# A nanobody against the YlxR family protein of Schaalia canis

The target is a YlxR family protein from the bacterium Schaalia canis, and the sequence used may cover just one domain of it.

Target sequence: MKNPSTSLAEQGEGEGDAEGHPRVAPQRTCAGCGGKASRNTLIRVVANADLHLVVDSQRALPGRGAWVHPAPECVAGAQQRRALPRLLKLPGAAPVPSEEFWRELALAALSEAPTASTHE

The binder is a nanobody, a single antibody domain with three variable loops, CDR1 to CDR3.

Starting binder sequence: QVQLQESGGGLVQPGGSLRLSCAASGSKVSDAWTGWYRQAPGKQREPVAISITADSTVYAEPVKGRFTISRDNAQNKVYLQMNSLKPEDTAVYYCWLLDLSRLKISWGQGTQVTVSS

Folding the sequences together gives this model.
Amino acid sequence: MKNPSTSLAEQGEGEGDAEGHPRVAPQRTCAGCGGKASRNTLIRVVANADLHLVVDSQRALPGRGAWVHPAPECVAGAQQRRALPRLLKLPGAAPVPSEEFWRELALAALSEAPTASTHE
Amino acid sequence: QVQLQESGGGLVQPGGSLRLSCAASGSKVSDAWTGWYRQAPGKQREPVAISITADSTVYAEPVKGRFTISRDNAQNKVYLQMNSLKPEDTAVYYCWLLDLSRLKISWGQGTQVTVSS
Repeated sequence: MKNPSTSLAEQGEGEGDAEGHPRVAPQRTCAGCGGKASRNTLIRVVANADLHLVVDSQRALPGRGAWVHPAPECVAGAQQRRALPRLLKLPGAAPVPSEEFWRELALAALSEAPTASTHE
Repeated sequence: QVQLQESGGGLVQPGGSLRLSCAASGSKVSDAWTGWYRQAPGKQREPVAISITADSTVYAEPVKGRFTISRDNAQNKVYLQMNSLKPEDTAVYYCWLLDLSRLKISWGQGTQVTVSS
């Protein structure tokens, strides 16, 4: 037995489809604060083929994703903890995330933040 | 402990300008992310501008081109220059500072900006 009953995590309640059946919402851990949230409320980050980080605003790019709350403390926390390369399993020789990437992530946080997100 | 003190708010006619100031103590502005949020009556608080470094800034779309965030590291202050003000800019404006060594955000008490004829 590998997990007690998590493999049977029946689609309980969450932000899933509410059309007649409760579902377990896909949850992700924010790379900045470590808090869990529905992935629909988080910003997705991926690495491209050159191992540079990009913000995936359409959530359509292939590959492993990392997730960040749309809030400045979570963007800065992800930077400080160097969490994004680790969560994306990048090799140690991968480029350091650029200043432009951090500006793009901060802009996405401003553009997509609900006004009550994580700055309380 | 980090303390933030805003000033510079007031009443201004549409099209006018104001410069908000935020004096910080207990943390260096040069070693922090800083920014401004605002809260209009009956609305939730919303971001206005983020300064990641002195030369790396991000603005919310409604204020882009009209507002400029800047820092004075020697005086440990953050500024928000607000030009071409509109009635929809009426809000309480809050300075914030994120101390990167502790990943702890601190807020000021806010300064009222009212844009009205």

Numbering runs sequentially along each chain, with no antibody scheme. The site lies on helical stretches of the target, from Pro72 to Gln80 and from Glu99 to Ser111, and mixes nonpolar and charged side chains. At the outset, the binder's CDR1 and CDR3 meet the first stretch, while CDR2 and the framework's Pro47 meet the second.

All structures and outcomes here are computed predictions, not measurements of binding. Each variant edits the binder and is compared with the baseline, the best design up to that point.

## Histidine at 52, aspartate at 56

With histidine in place of Ile52 and aspartate in place of Ser56, both in CDR2, the variant underperforms badly in silico. In the baseline, both residues rest against the target's Arg103, and Ser56 hydrogen-bonds to its Glu99. The variant has no reliable pose, so its contacts are unknown. Aspartate may repel Glu99, or histidine may be too polar for the packing role.

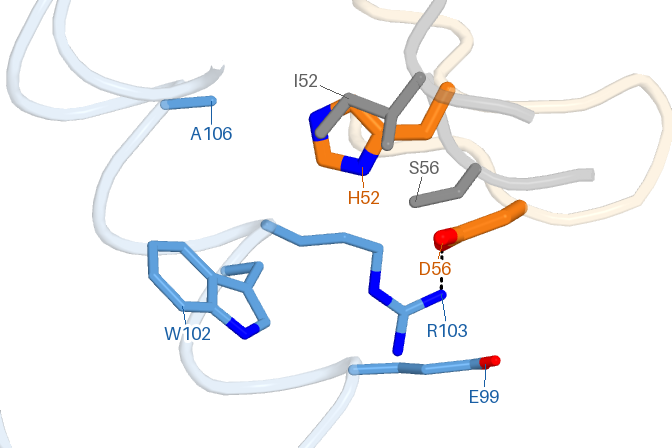
Histidine in place of Ile52 and aspartate in place of Ser56 near Glu99 and Arg103, with old side chains gray, new ones orange and target residues blue. Dashes in these pictures mark polar contacts in a single prediction; the text goes by what most predictions agree on, which may be fewer bonds.

## Valine at 105

Valine in place of Ile105, in CDR3, leaves predicted affinity about unchanged. Either side chain only grazes the target's Glu73, so the missing carbon probably contributes little. The starting design remains the baseline.

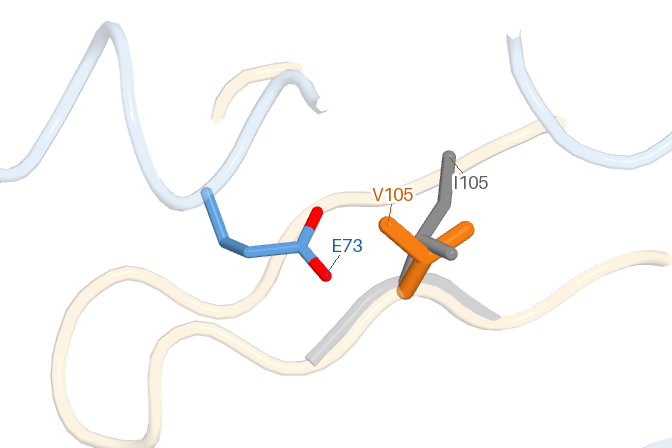
Valine in place of Ile105 by the target's Glu73, with the old binder laid onto the new pose.

## Serine at 53, valine at 98

Serine in place of Thr53 in CDR2, with valine in place of Leu98 in CDR3, comes out ahead in the prediction. Position 53 has no lasting target contact before or after, and valine lies against the target's Pro72 and Glu73 just as leucine does. The shorter side chain may fit more easily, but the contacts do not explain the gain or assign it to one edit. Both edits enter the baseline.

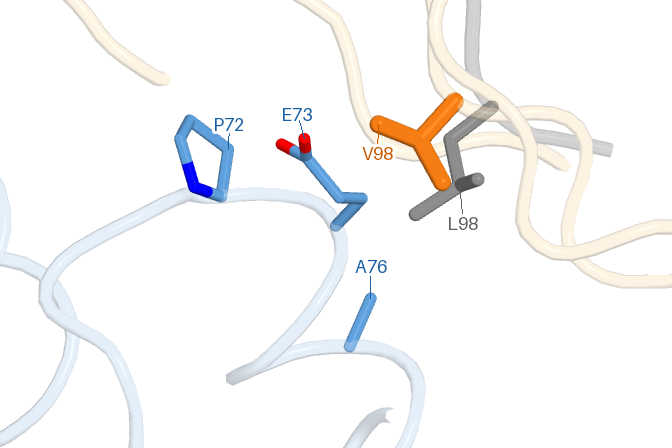
Valine in place of Leu98, with the target's Pro72, Glu73 and Ala76.

## Glycine at 58

With glycine in place of Val58, in CDR2, predicted affinity increases. Valine packs against the target's Leu107, whereas glycine only brushes that residue and Arg103. Elsewhere, the binder's Ile50 leaves the target's Leu110, and the backbone of its Leu100 gains a hydrogen bond to the target's Gln80. Removing a branched side chain plausibly lets the binder settle differently on the helices. Glycine is carried forward.

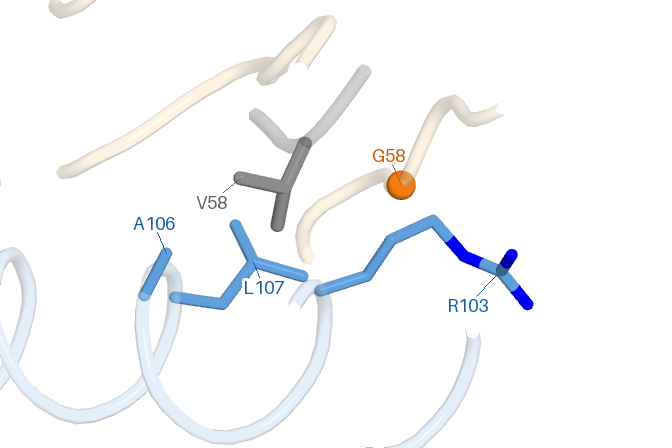
Glycine in place of Val58, with the target's Arg103, Ala106 and Leu107.

## Tyrosine at 53, methionine at 96

A variant with tyrosine in place of Ser53 and methionine in place of Trp96, in CDR3, ranks far lower. Where serine skims the target's Glu99, tyrosine packs against it and hydrogen-bonds to the target's Gln79. However, the binder's Ser56 loses its bonds to Glu99 and Arg103. Tryptophan spans the target's Pro72 and Leu110, while methionine holds only Pro72, although the binder's Ile50 regains Leu110. Crowding by tyrosine or loss of the broad tryptophan ring could be responsible.

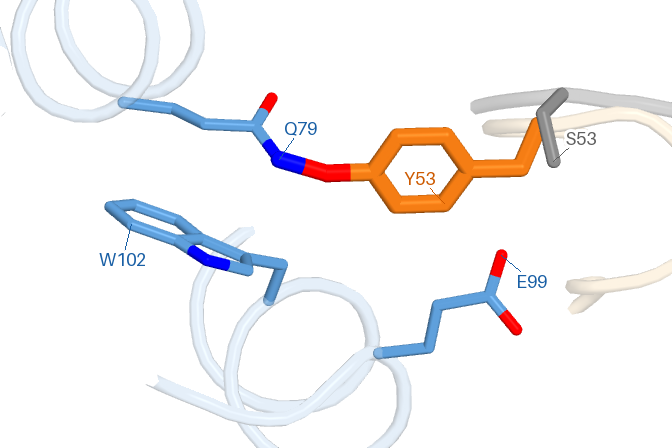
Tyrosine in place of Ser53, with the target's Gln79, Glu99 and Trp102.

## Proline at 52

Proline in place of Ile52 is expected to give a weaker binder. Isoleucine in this baseline covers the target's Trp102 and Arg103, but proline reaches only Arg103. Its compact ring probably forfeits useful nonpolar contact with tryptophan, and may also constrain the loop.

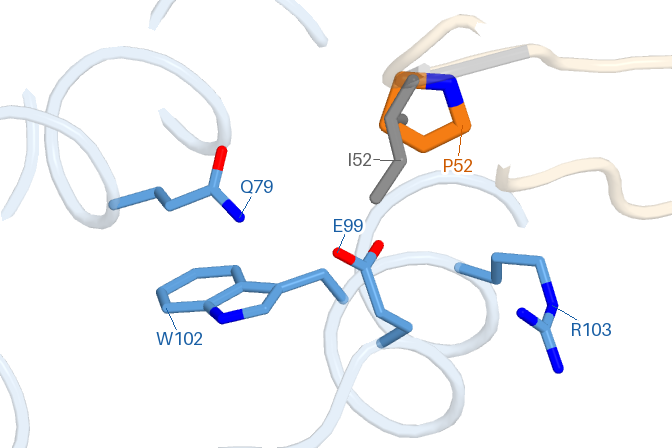
Proline in place of Ile52, with the target's Trp102 and Arg103.

## Arginine at 103

With arginine in place of Leu103, in CDR3, predicted affinity decreases. Leucine lies over the target's Ala76 and Gly77, small residues that leave the helix surface accessible. Arginine keeps Gly77, loses Ala76 and brings its positive charge close to the target's Arg81, so repulsion is a likely cost. The binder's Leu100 gains packing with the target's Gln80, while its Ser56 loses the bond to Glu99.

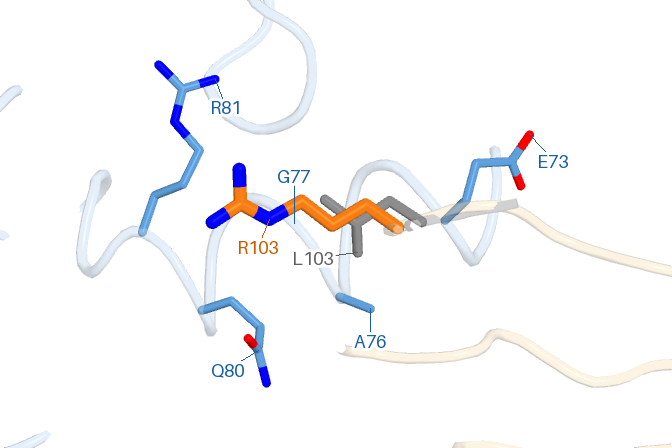
Arginine in place of Leu103, with the target's Ala76, Gly77 and Arg81.

## Leucine at 105

Leucine in place of Ile105 ranks about level with the baseline, which stays as it is. Both isomers sit against the target's Pro72 and Glu73. The hydrogen bond from the binder's Ser56 to the target's Glu99 disappears here too, suggesting that this bond alone is not decisive.

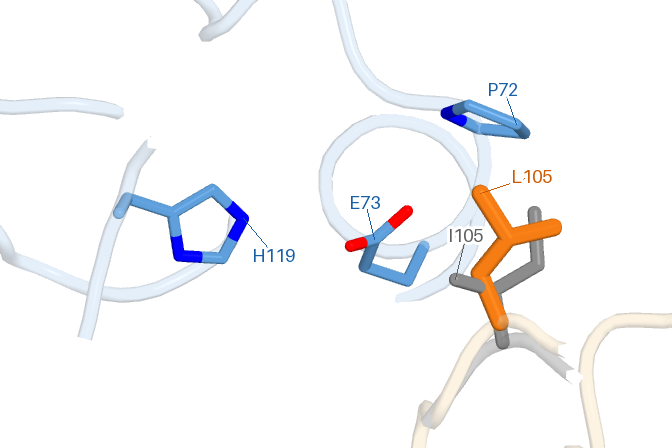
Leucine in place of Ile105, with the target's Pro72 and Glu73.

## Phenylalanine at 59, proline at 103

Phenylalanine in place of Tyr59 in CDR2, with proline in place of Leu103, comes out behind in the prediction. Position 59 stays marginal, near the target's Leu107 and now Leu110. Proline gives up the target's Ala76 and Gly77 for glancing contact with Gln80 and Arg81. The pose shifts: the binder's Trp33, Tyr37 and Ser53 gain contacts, while its Pro47, Ile50 and Ser56 lose some. Losing leucine's packing may unseat the binder, though the edits are not separated.

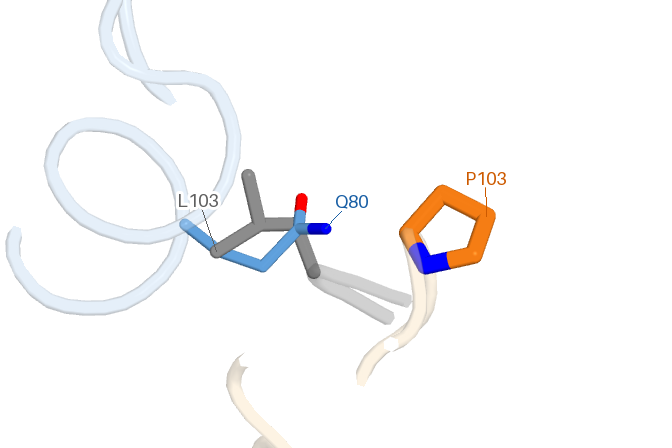
Proline in place of Leu103 near the target's Gln80, with the old binder laid onto the new pose.

## Tryptophan at 98, arginine at 103

With tryptophan in place of Val98 and arginine in place of Leu103, predicted affinity falls steeply. The original pair covers the target's Pro72, Glu73, Ala76 and Gly77, but no dependable pose emerges for the variant. Arginine alone carries a smaller penalty, which suggests that tryptophan adds to it, perhaps by being too bulky.

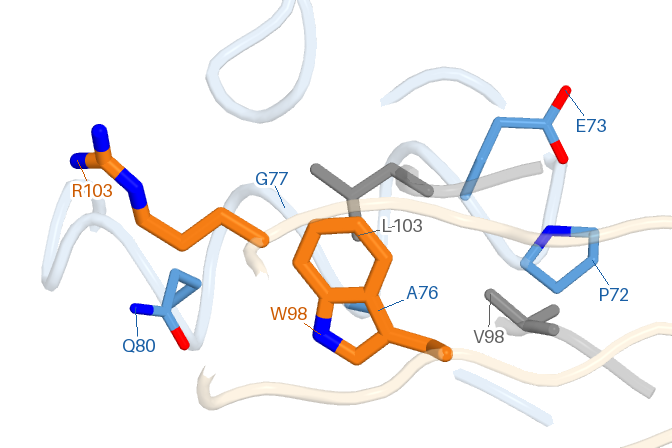
Tryptophan in place of Val98 and arginine in place of Leu103, with the target's Pro72, Glu73, Ala76 and Gly77.

## Glutamine at 56, histidine at 100

Glutamine in place of Ser56, with histidine in place of Leu100 in CDR3, is expected to make a much weaker binder. Serine hydrogen-bonds to the target's Glu99 and Arg103, whereas the longer glutamine retains only Glu99. Histidine loses the backbone bond to the target's Gln80 and makes only faint contact there. Each loop thus gives up a polar link, and either loss may matter.

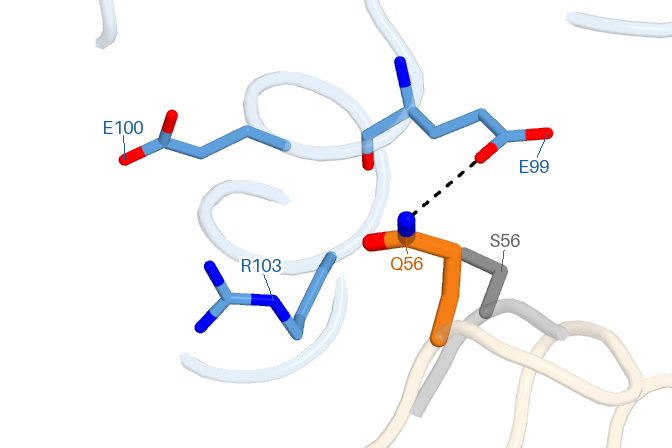
Glutamine in place of Ser56, with the target's Glu99 and Arg103.

## Leucine at 52, alanine at 58, leucine at 105

The variant with leucine in place of Ile52, alanine in place of Gly58 and leucine in place of Ile105 outperforms the baseline in silico. Leu52 keeps the target's Trp102 and Arg103, and alanine's methyl group turns a slight touch on Arg103 into packing. Leu105 retains the target's Pro72 but not Glu73, and the binder's Trp33 leaves the target's Ala106. Since leucine at 105 is neutral alone, the CDR2 edits are the likelier source of the gain. All three join the baseline.

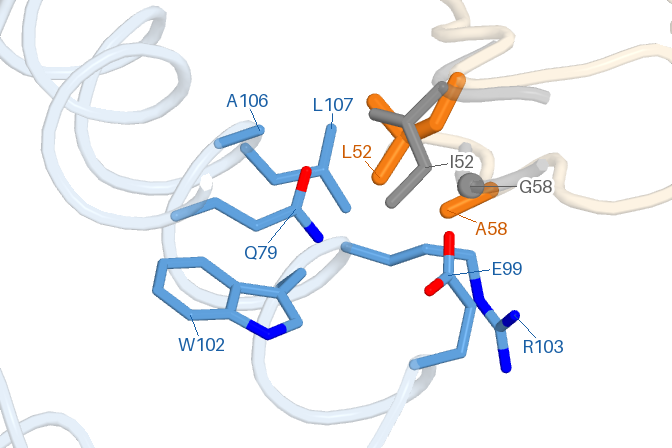
Leucine in place of Ile52 and alanine in place of Gly58, with the target's Trp102, Arg103 and Leu107.

## Isoleucine at 52 and 105

Isoleucine in place of both Leu52 and Leu105 ranks lower. Position 52 still meets the target's Trp102 and Arg103, and position 105 regains Glu73 alongside Pro72, so the contacts offer no clear cause. Given the earlier indifference at 105, the inference is that leucine's shape suits position 52 better, and that Ala58 alone does not account for the preceding gain.

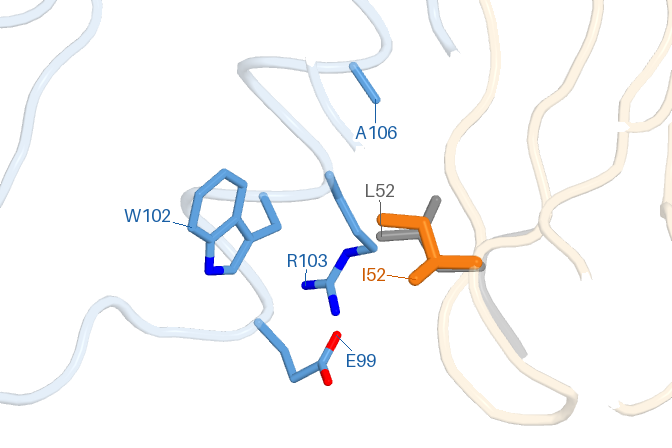
Isoleucine in place of Leu52, with the target's Trp102 and Arg103.

## Valine at 58, leucine at 98, valine at 105

With valine in place of Ala58, leucine in place of Val98 and valine in place of Leu105, the variant underperforms in silico. Positions 58 and 98 keep their partners, while 105 moves from the target's Pro72 to Glu73. In CDR2, Ile50 loses the target's Leu107, Leu52 trades Trp102 for Ala106, and Ser56 loses its bond to Arg103. Extra bulk at 58 or 98 may displace this loop.

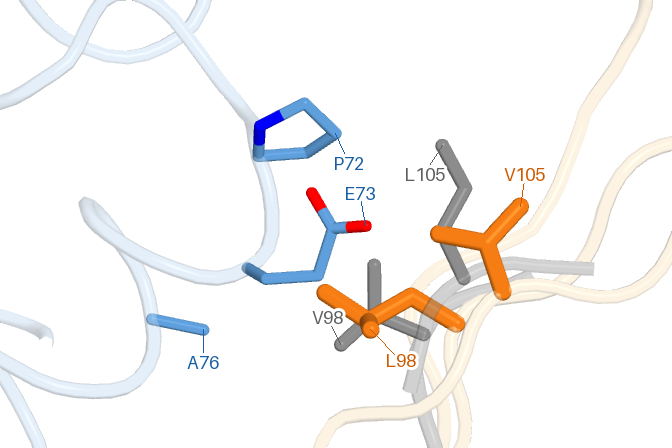
Leucine in place of Val98 and valine in place of Leu105, with the target's Pro72 and Glu73.

## Methionine at 100

Methionine in place of Leu100 makes little difference to the prediction, and the baseline keeps leucine. The backbone hydrogen bond to the target's Gln80 survives, and the flexible side chain adds packing against its Ala76 without apparent benefit.

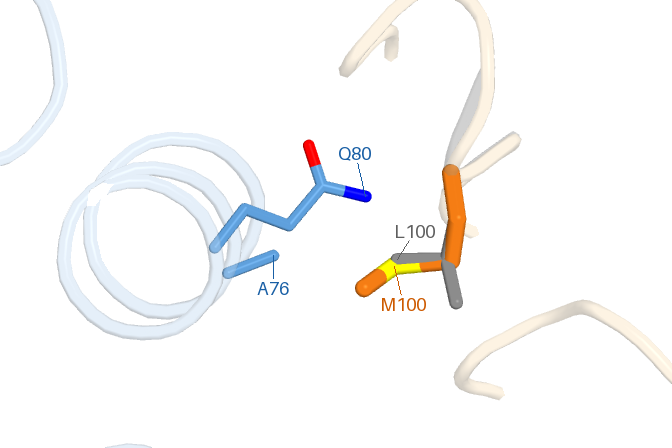
Methionine in place of Leu100, with the target's Ala76 and Gln80.

## Proline at 56, isoleucine at 57 and 103

Proline in place of Ser56, isoleucine in place of Thr57 and isoleucine in place of Leu103 together come out far behind in the prediction. Proline touches the target's Glu99 and Arg103 but has no hydroxyl to bond with them. The backbone bonds from position 57 to the target's Arg103 and from Leu100 to its Gln80 also vanish. Ile103 extends its packing to the target's Glu73 and Gln80, apparently without compensating for these polar losses.

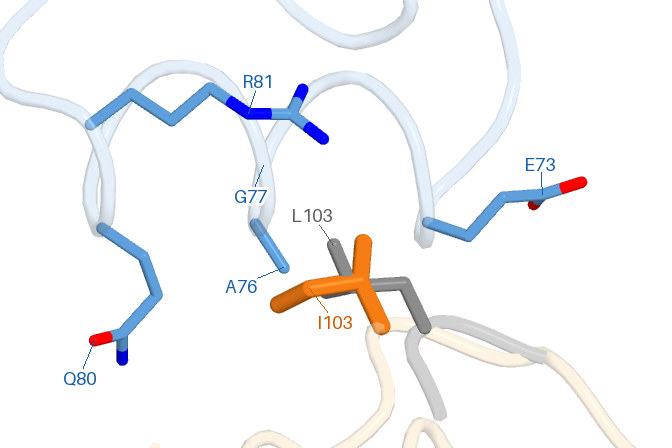
Isoleucine in place of Leu103, with the target's Glu73, Ala76, Gly77 and Gln80.

## Phenylalanine at 100, glutamate at 103 and 105

With phenylalanine in place of Leu100 and glutamate in place of both Leu103 and Leu105, predicted affinity decreases sharply. Phenylalanine packs against the target's Ala76, Gln79 and Gln80 but lacks the backbone bond. The glutamates abandon the leucines' contacts with the target's Ala76, Gly77 and Pro72. The pose shifts, letting the binder's Tyr37 bond to the target's Glu73 while Pro47, Ile50 and Ser56 lose packing. Charged groups probably suit this nonpolar patch poorly, especially beside the acidic Glu73.

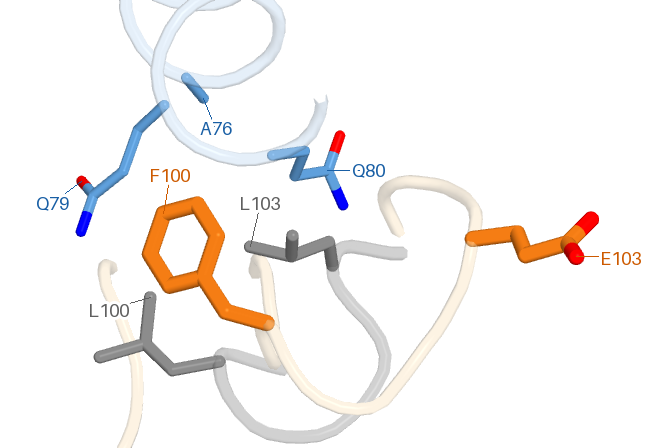
Phenylalanine in place of Leu100 and glutamate in place of Leu103 near the target's Ala76, Gln79 and Gln80, with the old binder laid onto the new pose.

## Asparagine at 52, leucine at 98

Asparagine in place of Leu52, with leucine in place of Val98, ranks much lower. Asparagine is near leucine in size but polar, and it keeps no stable contact with the target's Trp102 or Arg103. The binder's Ser56 also loses its bond to Arg103. Position 98 keeps the same partners, so lost nonpolar packing at 52 is the more visible explanation, though Leu98 may contribute.

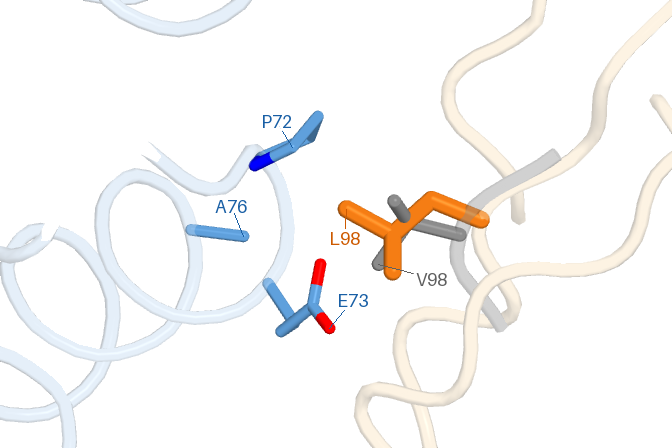
Leucine in place of Val98, with the target's Pro72, Glu73 and Ala76.

## Isoleucine at 52, leucine at 98, valine at 105

Isoleucine in place of Leu52, leucine in place of Val98 and valine in place of Leu105 are expected to give a far weaker binder. The old packing partners remain, with the target's Glu99 added at 52 and its Glu73 at 105. The hydrogen bond to Glu99 passes from the binder's Ser56 to Ser53. These modest changes do not explain so large a drop, though it agrees with a preference for Leu52 and Val98.

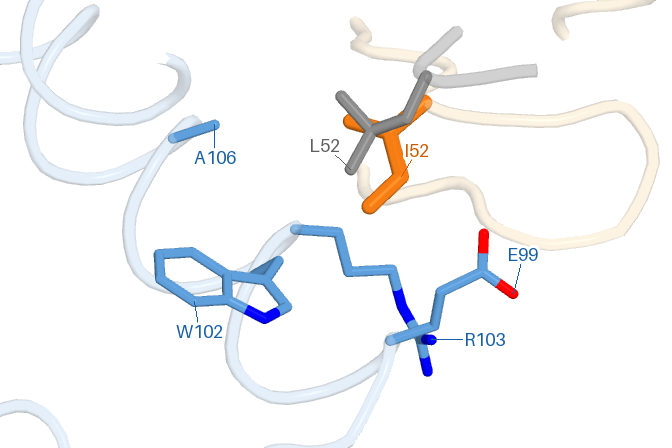
Isoleucine in place of Leu52, with the target's Glu99, Trp102 and Arg103.

## The resulting design

The best design carries leucine in place of Ile52, serine in place of Thr53, alanine in place of Val58, valine in place of Leu98 and leucine in place of Ile105. It ranks far higher than the starting design, and its interface is predicted with confidence.

Final binder sequence: QVQLQESGGGLVQPGGSLRLSCAASGSKVSDAWTGWYRQAPGKQREPVAISLSADSTAYAEPVKGRFTISRDNAQNKVYLQMNSLKPEDTAVYYCWLVDLSRLKLSWGQGTQVTVSS

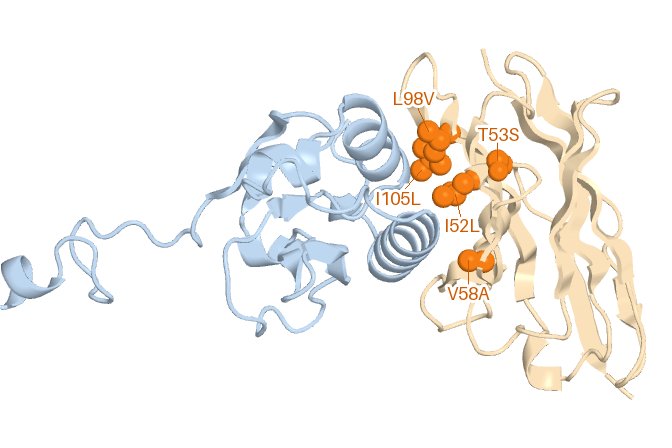
The final complex, with the target pale blue, the binder pale orange and side chains that differ from the start as orange spheres.

## What this target wants from a binder

In CDR2, the predictions favor a nonpolar side chain at 52, preferably leucine, against the target's Trp102 and Arg103. They favor a small residue at 58, either alanine or glycine. Ser56 and the backbone of Thr57 supply hydrogen bonds to the target's Glu99 and Arg103 region. Every replacement of Ser56 ranks far lower, though always alongside other edits.

In CDR3, they favor leucine at 103 over the target's Ala76 and Gly77, and probably the compact valine at 98 against its Pro72 and Glu73. Position 100 accepts leucine or methionine, both preserving the backbone bond to the target's Gln80, and 105 tolerates several aliphatic residues. The binder's Trp33, Pro47, Ile50 and Trp96 provide further nonpolar packing, although none is tested alone.

The predictions disfavor proline or polar residues at 52 and positive charge near the target's Arg81. Less certainly, they disfavor large rings at 53 or 98 and glutamates at 103 and 105. Added contacts alone are a poor guide, since several variants gain them and still rank lower.